# An antibody against an archaeal elongation factor-like protein

The starting design is an antibody Fv, a pair of heavy-chain and light-chain variable domains, modelled against strands and loops of an archaeal translation elongation factor-like protein. All structures and binding effects described here are computed, and none is measured.

Target sequence: MSGEAVGRVFAYFKNVNVAAVELVAPLSVGDRIRITGATTDIEMTVDSMEIDRVPIESATAGQSVGLLVPERVRTNDQVSMA

Starting design: VH: QVQLVQSGAEVKKPGSSVKVSCKASGGISRNSVISWVRQAPGQGLEWMGWIYRPDGTTNYAQKFQGRVIITADESSNTAYMELNSLKSEDTAVYYCAKGIDDGGPSLFFYFILALDIWGQGTMVTVSS VL: DIVLTQTPLSLPVSLGDQASISCRSSQSHVRINGDTDFHWYLQKPGQSPKLLIYKASNRFSGVPDRFSGSGSGTDFTLKISRVEAEDLGVYFCSQGSPTFQLTFGAGTKLELK

A model of the two together, with the target as the first chain:
Amino acid sequence: MSGEAVGRVFAYFKNVNVAAVELVAPLSVGDRIRITGATTDIEMTVDSMEIDRVPIESATAGQSVGLLVPERVRTNDQVSMA
Amino acid sequence: QVQLVQSGAEVKKPGSSVKVSCKASGGISRNSVISWVRQAPGQGLEWMGWIYRPDGTTNYAQKFQGRVIITADESSNTAYMELNSLKSEDTAVYYCAKGIDDGGPSLFFYFILALDIWGQGTMVTVSS
Amino acid sequence: DIVLTQTPLSLPVSLGDQASISCRSSQSHVRINGDTDFHWYLQKPGQSPKLLIYKASNRFSGVPDRFSGSGSGTDFTLKISRVEAEDLGVYFCSQGSPTFQLTFGAGTKLELK
């Protein structure tokens, strides 16, 4: 369902444009998500995900994933289903 | 010869700030984080945060969020930890420590937080 | 977040004894790549901590083989097969969280009877 909470950005690695996201709900490659915060409002498709430098197709609540993002995001930005 | 050398002891008043430096010498890898850990007299170790020097990314313990600022200056190979709004309970030895180098850079993050090289420690005393 | 509970907090020994220190984590942490972000340190009086064991069971360079680490999930153990005078001090466990936050146990003081 759109708008459902997915997770929270806890770090952003600017040299590689990767957001580190702690999940509160399942997330899969191909999902549409929205990342929102005080300075952030983007919508994107999850094109790839990694956990601990291992590429994965899906992840569950409690896991921390790396997502390639199209532009800067910030710590505490919220991730939801688009 | 890989060393982390910290700035000298400081005496501070409540409400002030302190900034401790941590200079890496030798061939310390940039592919690991520099953590800051403190130890109050007679107490255990308390992690404050880390910095990944290549891009300046930081991660802070919740207890210190909003009071601690960790930075790095690549030209001098030095990391810094600034703690603001000091209280008497901030009296402690402050250590910097290097995480084990877990390999080259990648598109995605991964860190093992074993701290293999420690600075000598910096005593910060907060008293009126 | 993660709480590490070390037992015992004080461990009196005679030189030559076997010693065993436990650390229990409040959160099971299984990394996909097989790594365990769980480590042991020794801090001798007046010194900085030194890494002894990393990834639960790997002895760090220069650490004598009388030290061994074991465990998985939430329960971890450090063993010293024959305590020597240079082993006295405070032992800390530590664990990294899924968001790469670091937690230390409260410490176990290994001391002479």
């Amino acid at each position: 369902m759109s708008g459902e909470a997915v997770g929270r950005v806890f770090a952003y690695f600017k040299n590689v444009n990767v957001a580190a996201v702690e999940l509160v709900a399942p997330l899969s490659v191909g999902d549409r998500i929205r990342i929102t915060g005080a300075t952030t409002d983007i919508e994107m498709t999850v094109d790839s995900m990694e956990i601990d430098r291992v590429p994965i197709e899906s992840a569950t609540a409690g896991q921390s994933v790396g997502l390639l993002v199209p532009e800067r995001v910030r710590t505490n930005d919220q991730v939801s289903m688009a | 010869q890989v060393q982390l050398v910290q700035s000298g002891a400081e005496v501070k008043k409540p409400g002030s700030s302190v900034k401790v430096s941590c200079k890496a010498s030798g061939g310390i890898s940039r592919n690991s984080v520099i953590s800051w850990v403190r130890q109050a007299p007679g107490q255990g170790l308390e992690w404050m945060g880390w910095i990944y020097r290549p891009d300046g990314t930081t991660n802070y313990a919740q207890k210190f969020q909003g009071r601690v600022i960790i930075t790095a200056d690549e030209s001098s190979n030095t990391a810094y930890m600034e703690l603001n709004s000091l209280k008497s309970e901030d009296t402690a030895v402050y250590y910097c420590a290097k995480g084990i180098d877990d390999g080259g850079p990648s598109l995605f993050f991964y860190f093992i937080l074993a701290l293999d090289i420690w600075g000598q420690g910096t005593m910060v005393t907060v008293s009126s | 977040d993660i709480v590490l509970t070390q037992t015992p907090l004080s461990l009196p020994v005679s030189l030559g004894d076997q010693a065993s220190i436990s650390c229990r984590s409040s959160q099971s942490h299984v990394r996909i790549n097989g790594d365990t972000d769980f480590h042991w340190y020794l801090q001798k009086p007046g010194q900085s901590p030194k890494l002894l064991i990393y990834k639960a069971s790997n002895r760090f360079s220069g650490v004598p083989d009388r030290f061994s680490g074991s465990g998985s999930g939430t329960d971890f153990t450090l063993k010293i097969s024959r305590v020597e005078a240079e082993d006295l001090g405070v032992y800390f466990c530590s664990q990294g969280s899924p968001t790469f936050q670091l937690t230390f146990g409260a410490g176990t003081k290994l001391e002479l009877k």

Residues are numbered sequentially along each chain. The heavy-chain loops CDR-H2 and CDR-H3 gather around target Phe13, with CDR-H3 also reaching Asp52 and Arg53. On the light-chain side, CDR-L1 meets the target loop from Ile51 to Val54, while CDR-L3 touches Phe10, Glu22 and Ser64. This design serves as the current lead at the outset.

## Heavy-chain loops on the target's strands

Does changing heavy-chain phenylalanine 109 to leucine make a stronger binder than the current lead, or a weaker one?

Prediction: Neither; it binds about equally. The phenylalanine rests against target Phe13, whereas leucine only grazes target Asp52 and Arg53. That ring contact seems dispensable, perhaps because other heavy-chain residues also cover Phe13. The current lead stands.

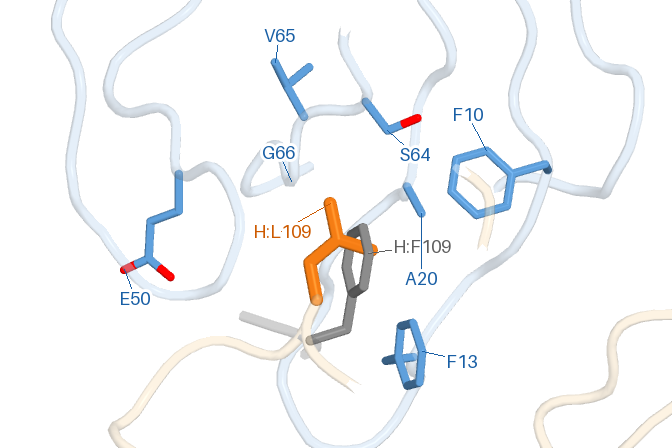
Heavy-chain phenylalanine 109 to leucine near target Phe10, Phe13 and Ala20, with the old side chain gray, the new one orange and target residues blue. Only one of the repeated predictions is pictured each time, with dashes for its possible hydrogen bonds; some don't hold up in repeat predictions, and the text doesn't count them.

Is binding gained or reduced with heavy-chain asparagine 59 to isoleucine?

Prediction: Gained. Asparagine makes no lasting contact, but isoleucine settles against target Phe10 and Ala11. A branched hydrocarbon probably suits this nonpolar patch better than an amide does. This design becomes the current lead.

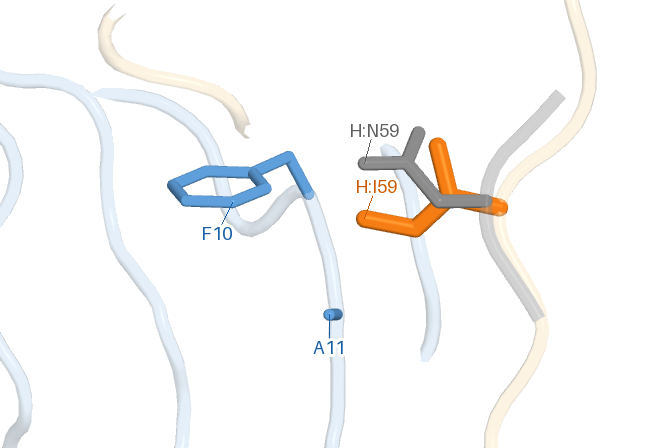
Heavy-chain asparagine 59 to isoleucine beside target Phe10 and Ala11.

Should I worry that heavy-chain aspartate 55 to glutamate, glycine 104 to asparagine and tyrosine 110 to leucine might together wreck binding?

Prediction: No, they seem to leave it about the same. Glu55 gives up packing against target Lys14 but hydrogen-bonds to the backbone of Lys14 and Asn15. Asn104 bonds to target Arg53 through its side chain, where glycine uses its backbone, and Leu110 touches target Asp52 and Arg53 as tyrosine does. Similar contacts may explain the tie, though opposing effects could cancel. None is carried forward.

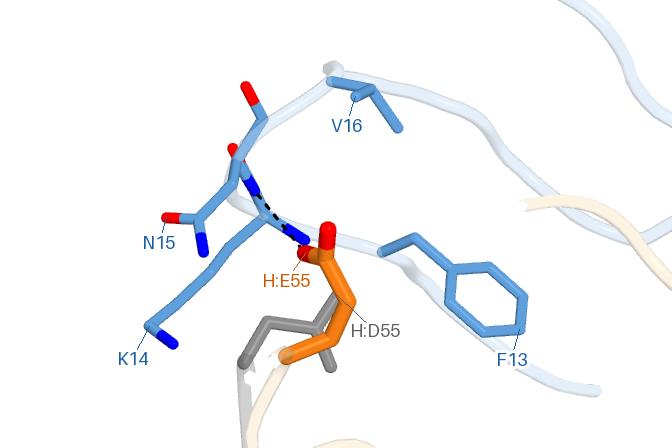
Heavy-chain aspartate 55 to glutamate near target Phe13, Lys14 and Asn15.

## CDR-L3 and the heavy-chain loops

Light-chain threonine 99 to proline: keep or toss, as far as binding goes?

Prediction: Either, since binding is essentially unaffected. Proline still lies against target Phe10 but leaves Glu22, and neighboring light-chain Pro98 loses its backbone hydrogen bond to target Ser64. Those lost contacts appear to contribute little. The current lead retains threonine.

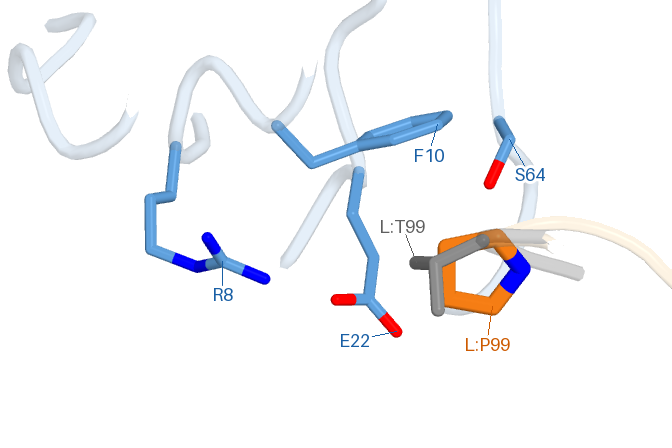
Light-chain threonine 99 to proline near target Phe10, Glu22 and Ser64.

Is a design with heavy-chain threonine 57 to isoleucine, isoleucine 59 to tryptophan and leucine 107 to alanine a stronger binder or a weaker one?

Prediction: A far weaker one. In the current lead, Thr57 hydrogen-bonds to the backbone of target Tyr12 and touches Phe13, Ile59 covers target Phe10 and Ala11, and Leu107 brushes target Val16 and Val18. The new design cannot be placed reliably, so its contacts are unknown. Losing the hydroxyl or crowding position 59 could be responsible. All three replacements are dropped.

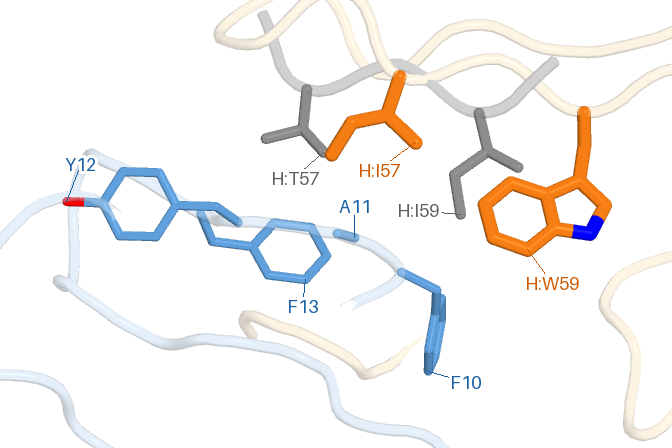
Heavy-chain threonine 57 to isoleucine and isoleucine 59 to tryptophan beside target Phe10, Ala11, Tyr12 and Phe13.

Does binding rise or fall with heavy-chain tyrosine 52 to arginine and glycine 103 to serine, plus light-chain threonine 99 to isoleucine?

Prediction: It falls. Heavy-chain Arg52 only skims target Phe13, where tyrosine packs against it. Ser103 stays marginal to target Arg53, and Ile99 preserves threonine's contacts. Heavy-chain Asp102 gains a salt bridge to Arg53, but Gly104 loses its hydrogen bond there, and heavy-chain Asp55 loses its Phe13 contact and its bond to the target Lys14 backbone. Poorer coverage of Phe13 is a plausible cause, though no replacement is isolated. The current lead stays.

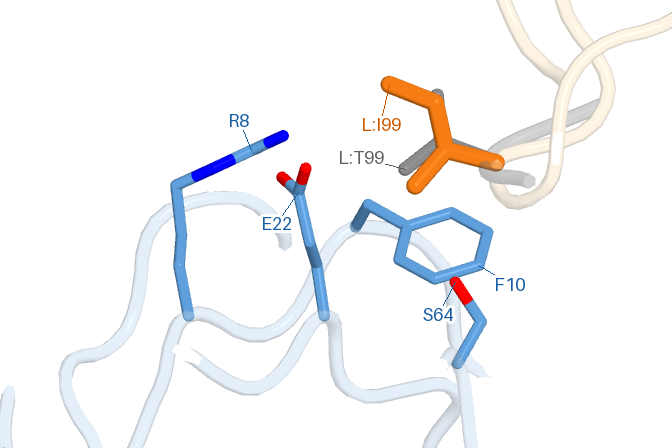
Light-chain threonine 99 to isoleucine near target Phe10, Glu22 and Ser64.

## CDR-L1, CDR-H3 and their surroundings

Is there reason to fear that light-chain phenylalanine 38 to leucine will damage binding?

Prediction: No, it should enhance it. Neither residue touches the target consistently, although packing against target Glu50 passes from heavy-chain Phe108 to Leu107. The smaller side chain may let the loops settle differently, but the contacts do not explain the gain. This design is now the current lead.

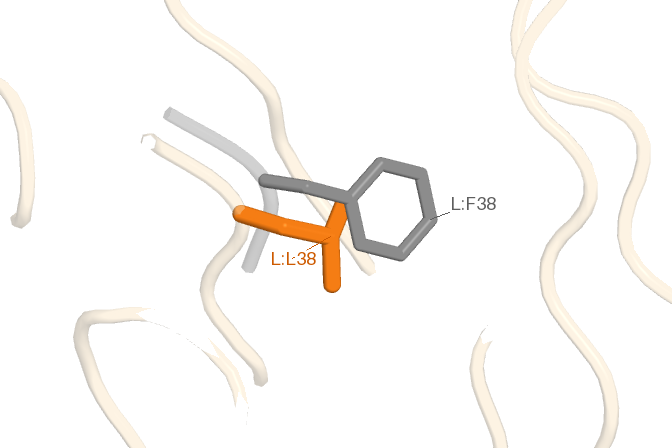
Light-chain phenylalanine 38 to leucine, with no target residue close enough to be drawn.

Keep or toss heavy-chain tyrosine 110 to tryptophan?

Prediction: Toss; binding worsens. Tyrosine lies against target Asp52 and Arg53, while tryptophan holds only Asp52, and a new contact between heavy-chain Leu107 and target Val16 does not compensate. Since the earlier leucine reaches both residues, the larger double ring may simply fit this loop poorly.

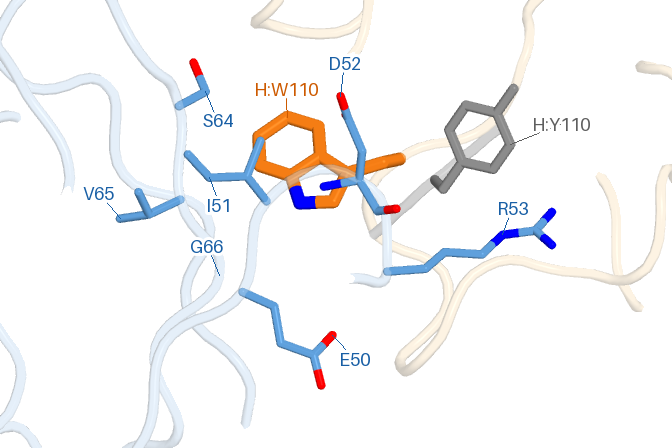
Heavy-chain tyrosine 110 to tryptophan near target Ile51, Asp52 and Arg53.

Which describes a design with heavy-chain glycine 99 to glutamate and phenylalanine 108 to tyrosine, plus light-chain phenylalanine 100 to leucine: stronger binding or weaker?

Prediction: Stronger. In the current lead, Phe108 merely brushes target Phe13. Tyrosine nestles against target Phe13, Val16, Val18 and Arg53 and hydrogen-bonds to Glu50, suiting a nonpolar patch with a charged rim. Position 99 has no steady contact before or after, and Leu100 maintains the contact with target Phe10.

Some packing disappears: heavy-chain Leu107 against target Glu50, Tyr110 against Arg53, and light-chain Ile32 against Asp52. Tyr108 is the most visible explanation, but the gain belongs to the set, and all three replacements enter the current lead.

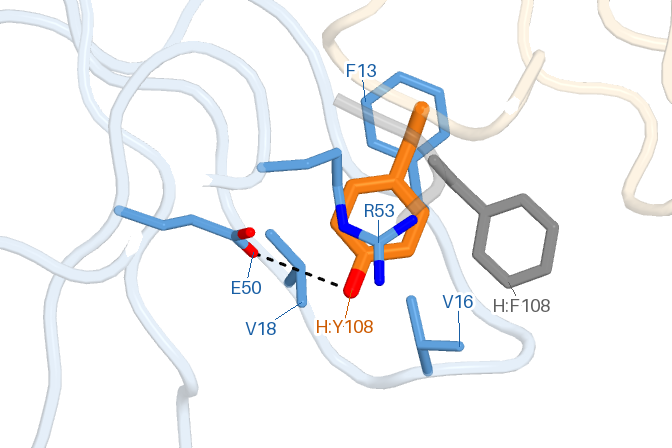
Heavy-chain phenylalanine 108 to tyrosine among target Phe13, Val16, Val18, Glu50 and Arg53.

Is binding gained or reduced with heavy-chain tyrosine 108 to leucine?

Prediction: Reduced. Leucine retains target Phe13 and Val16 but loses Val18, Arg53 and the hydrogen bond to Glu50. Heavy-chain Tyr110 regains target Arg53, while Phe109 loses contact with target Phe10. Tyrosine's reach and hydroxyl probably both help, and it stays.

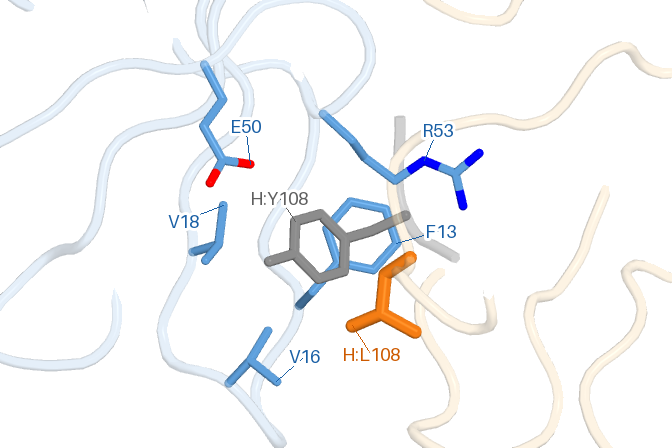
Heavy-chain tyrosine 108 to leucine among target Phe13, Val16, Val18, Glu50 and Arg53.

## CDR-H2 and the light-chain loops

Should I worry about combining heavy-chain threonine 57 to tyrosine and phenylalanine 111 to tryptophan with light-chain arginine 31 to lysine?

Prediction: Yes, binding is expected to worsen sharply. The replacements remove Thr57's bond to the target Tyr12 backbone, enlarge a ring that rests on target Phe13, and shorten the side chain that forms a salt bridge with target Asp52. No trustworthy arrangement of the complex emerges, so the cause remains uncertain. The current lead is unchanged.

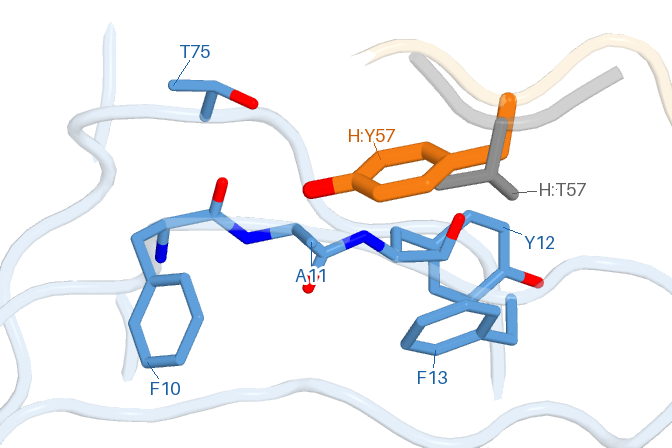
Heavy-chain threonine 57 to tyrosine, laid onto the current lead's pose near target Ala11, Tyr12 and Phe13.

Heavy-chain isoleucine 59 to leucine, with light-chain isoleucine 32 to arginine and leucine 100 to phenylalanine: keep or toss?

Prediction: Toss; binding is much worse. Leu59 loses target Ala11 and hardly reaches Phe10. Arg32 retains target Ile51 but trades Val54 for Ile56 and loses the backbone hydrogen bond to Asp52. Light-chain Phe100 still touches Phe10.

Heavy-chain Tyr108 also loses target Phe13, Val16 and its Glu50 bond, despite fresh contacts from heavy-chain Trp50, Asp102 and Leu107. The disruption appears widespread and cannot be assigned to one replacement.

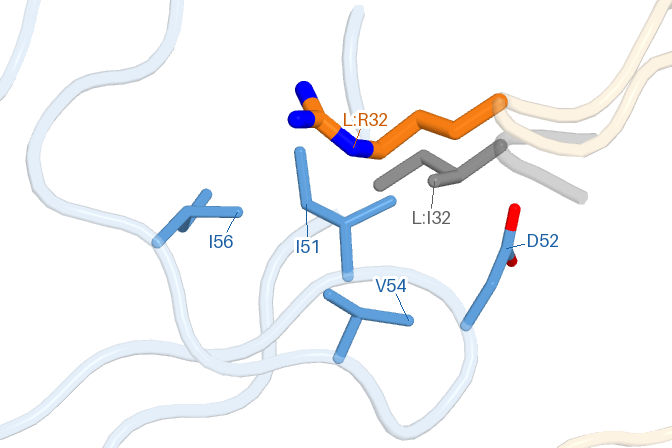
Light-chain isoleucine 32 to arginine near target Ile51, Asp52, Val54 and Ile56.

Does heavy-chain threonine 57 to isoleucine alone make a stronger binder or a weaker one?

Prediction: A far weaker one. Isoleucine touches target Ala11 in place of Phe13 and has no hydroxyl for the Tyr12 backbone. Heavy-chain Pro54 loses its hydrogen bond to target Asn15. Heavy-chain Asp55 gains one there, but loses its packing against Asn15 and its bond to the target Lys14 backbone. Threonine probably anchors this loop, which could also explain both earlier designs that replace it. It remains in the current lead.

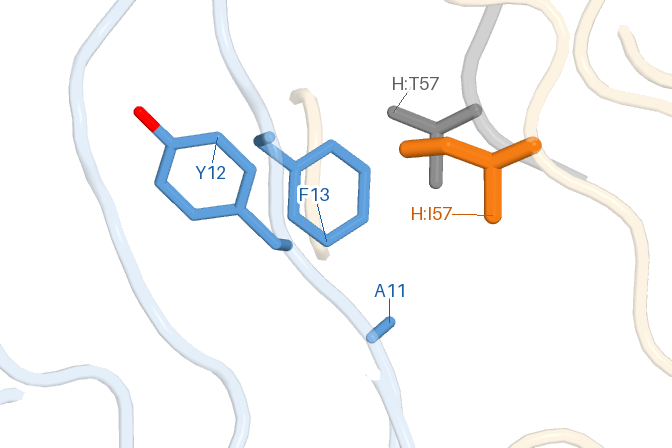
Heavy-chain threonine 57 to isoleucine beside target Ala11, Tyr12 and Phe13.

Does binding rise or fall with heavy-chain aspartate 55 to glutamine?

Prediction: It falls. Glutamine bonds to the backbone of target Lys14 and Asn15 but no longer packs against Lys14. The earlier glutamate does much the same in a design that ties, so negative charge near the lysine may be what matters, although glutamate's accompanying replacements blur the comparison. Aspartate stays.

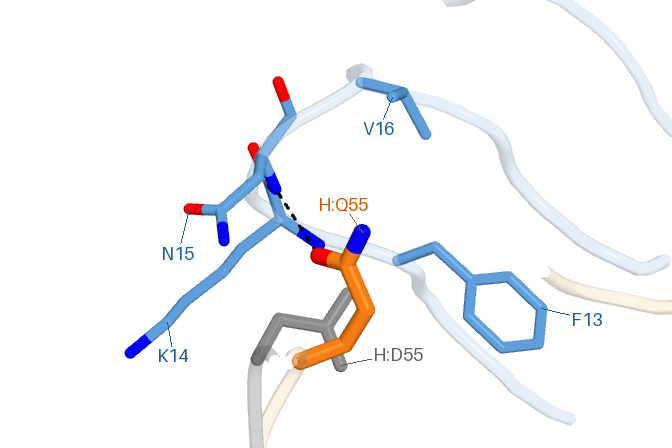
Heavy-chain aspartate 55 to glutamine near target Phe13, Lys14 and Asn15.

Might light-chain leucine 100 to lysine wreck binding?

Prediction: Yes, it should worsen greatly. Lysine abandons target Phe10 for a salt bridge with target Asp52, and light-chain Ile32 loses its backbone bond to that aspartate. The new charge pair apparently cannot repay the lost nonpolar contact and hydrogen bond. Leucine is retained.

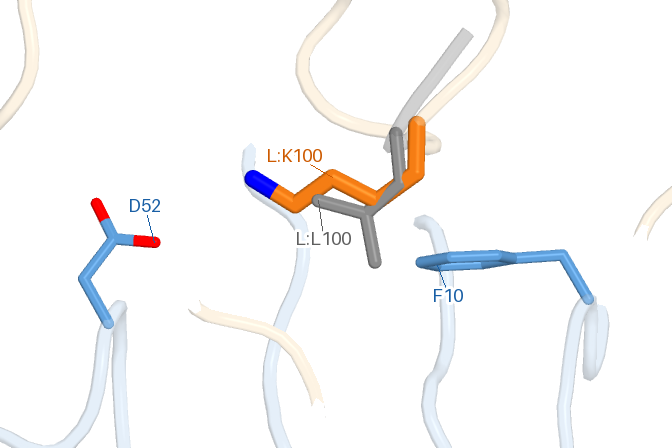
Light-chain leucine 100 to lysine with target Phe10 and Asp52.

## The whole interface

The best design carries heavy-chain Ile59, Glu99 and Tyr108 with light-chain Leu38 and Leu100. It is predicted to bind far better than the starting design, and its modelled interface is moderately confident.

Final design: VH: QVQLVQSGAEVKKPGSSVKVSCKASGGISRNSVISWVRQAPGQGLEWMGWIYRPDGTTIYAQKFQGRVIITADESSNTAYMELNSLKSEDTAVYYCAKEIDDGGPSLYFYFILALDIWGQGTMVTVSS VL: DIVLTQTPLSLPVSLGDQASISCRSSQSHVRINGDTDLHWYLQKPGQSPKLLIYKASNRFSGVPDRFSGSGSGTDFTLKISRVEAEDLGVYFCSQGSPTLQLTFGAGTKLELK

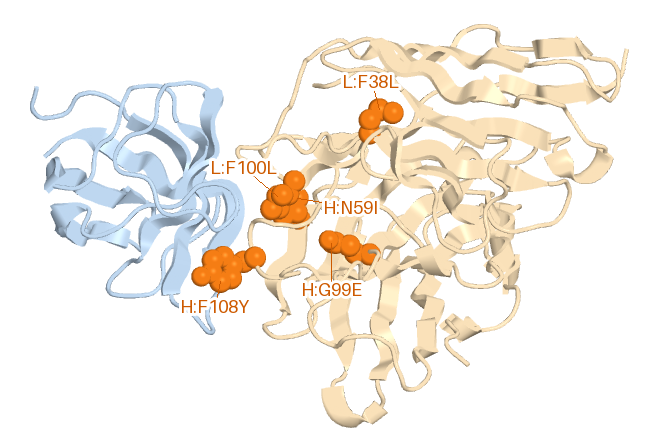
The final complex, with the target pale blue, the binder pale orange and side chains that differ from the start as orange spheres.

What does this target want from a binder?

The predictions favor nonpolar cover for target Phe10, supplied by heavy-chain Ile59 and Phe109 and light-chain Leu100. Around target Phe13 they favor the small hydroxyl-bearing heavy-chain Thr57, an acidic residue at 55, and Tyr108 reaching across to Glu50. Aromatic heavy-chain Tyr52 and Phe111 complete this patch, while light-chain Arg31 and Ile32 hold the target's Asp52 loop, although these four are changed only in combinations. Away from direct contact, leucine is favored over phenylalanine at light-chain 38.

The predictions argue against isoleucine at heavy-chain 57, glutamine at 55, leucine at 108 and tryptophan at 110, and against lysine at light-chain 100, even though it adds a salt bridge.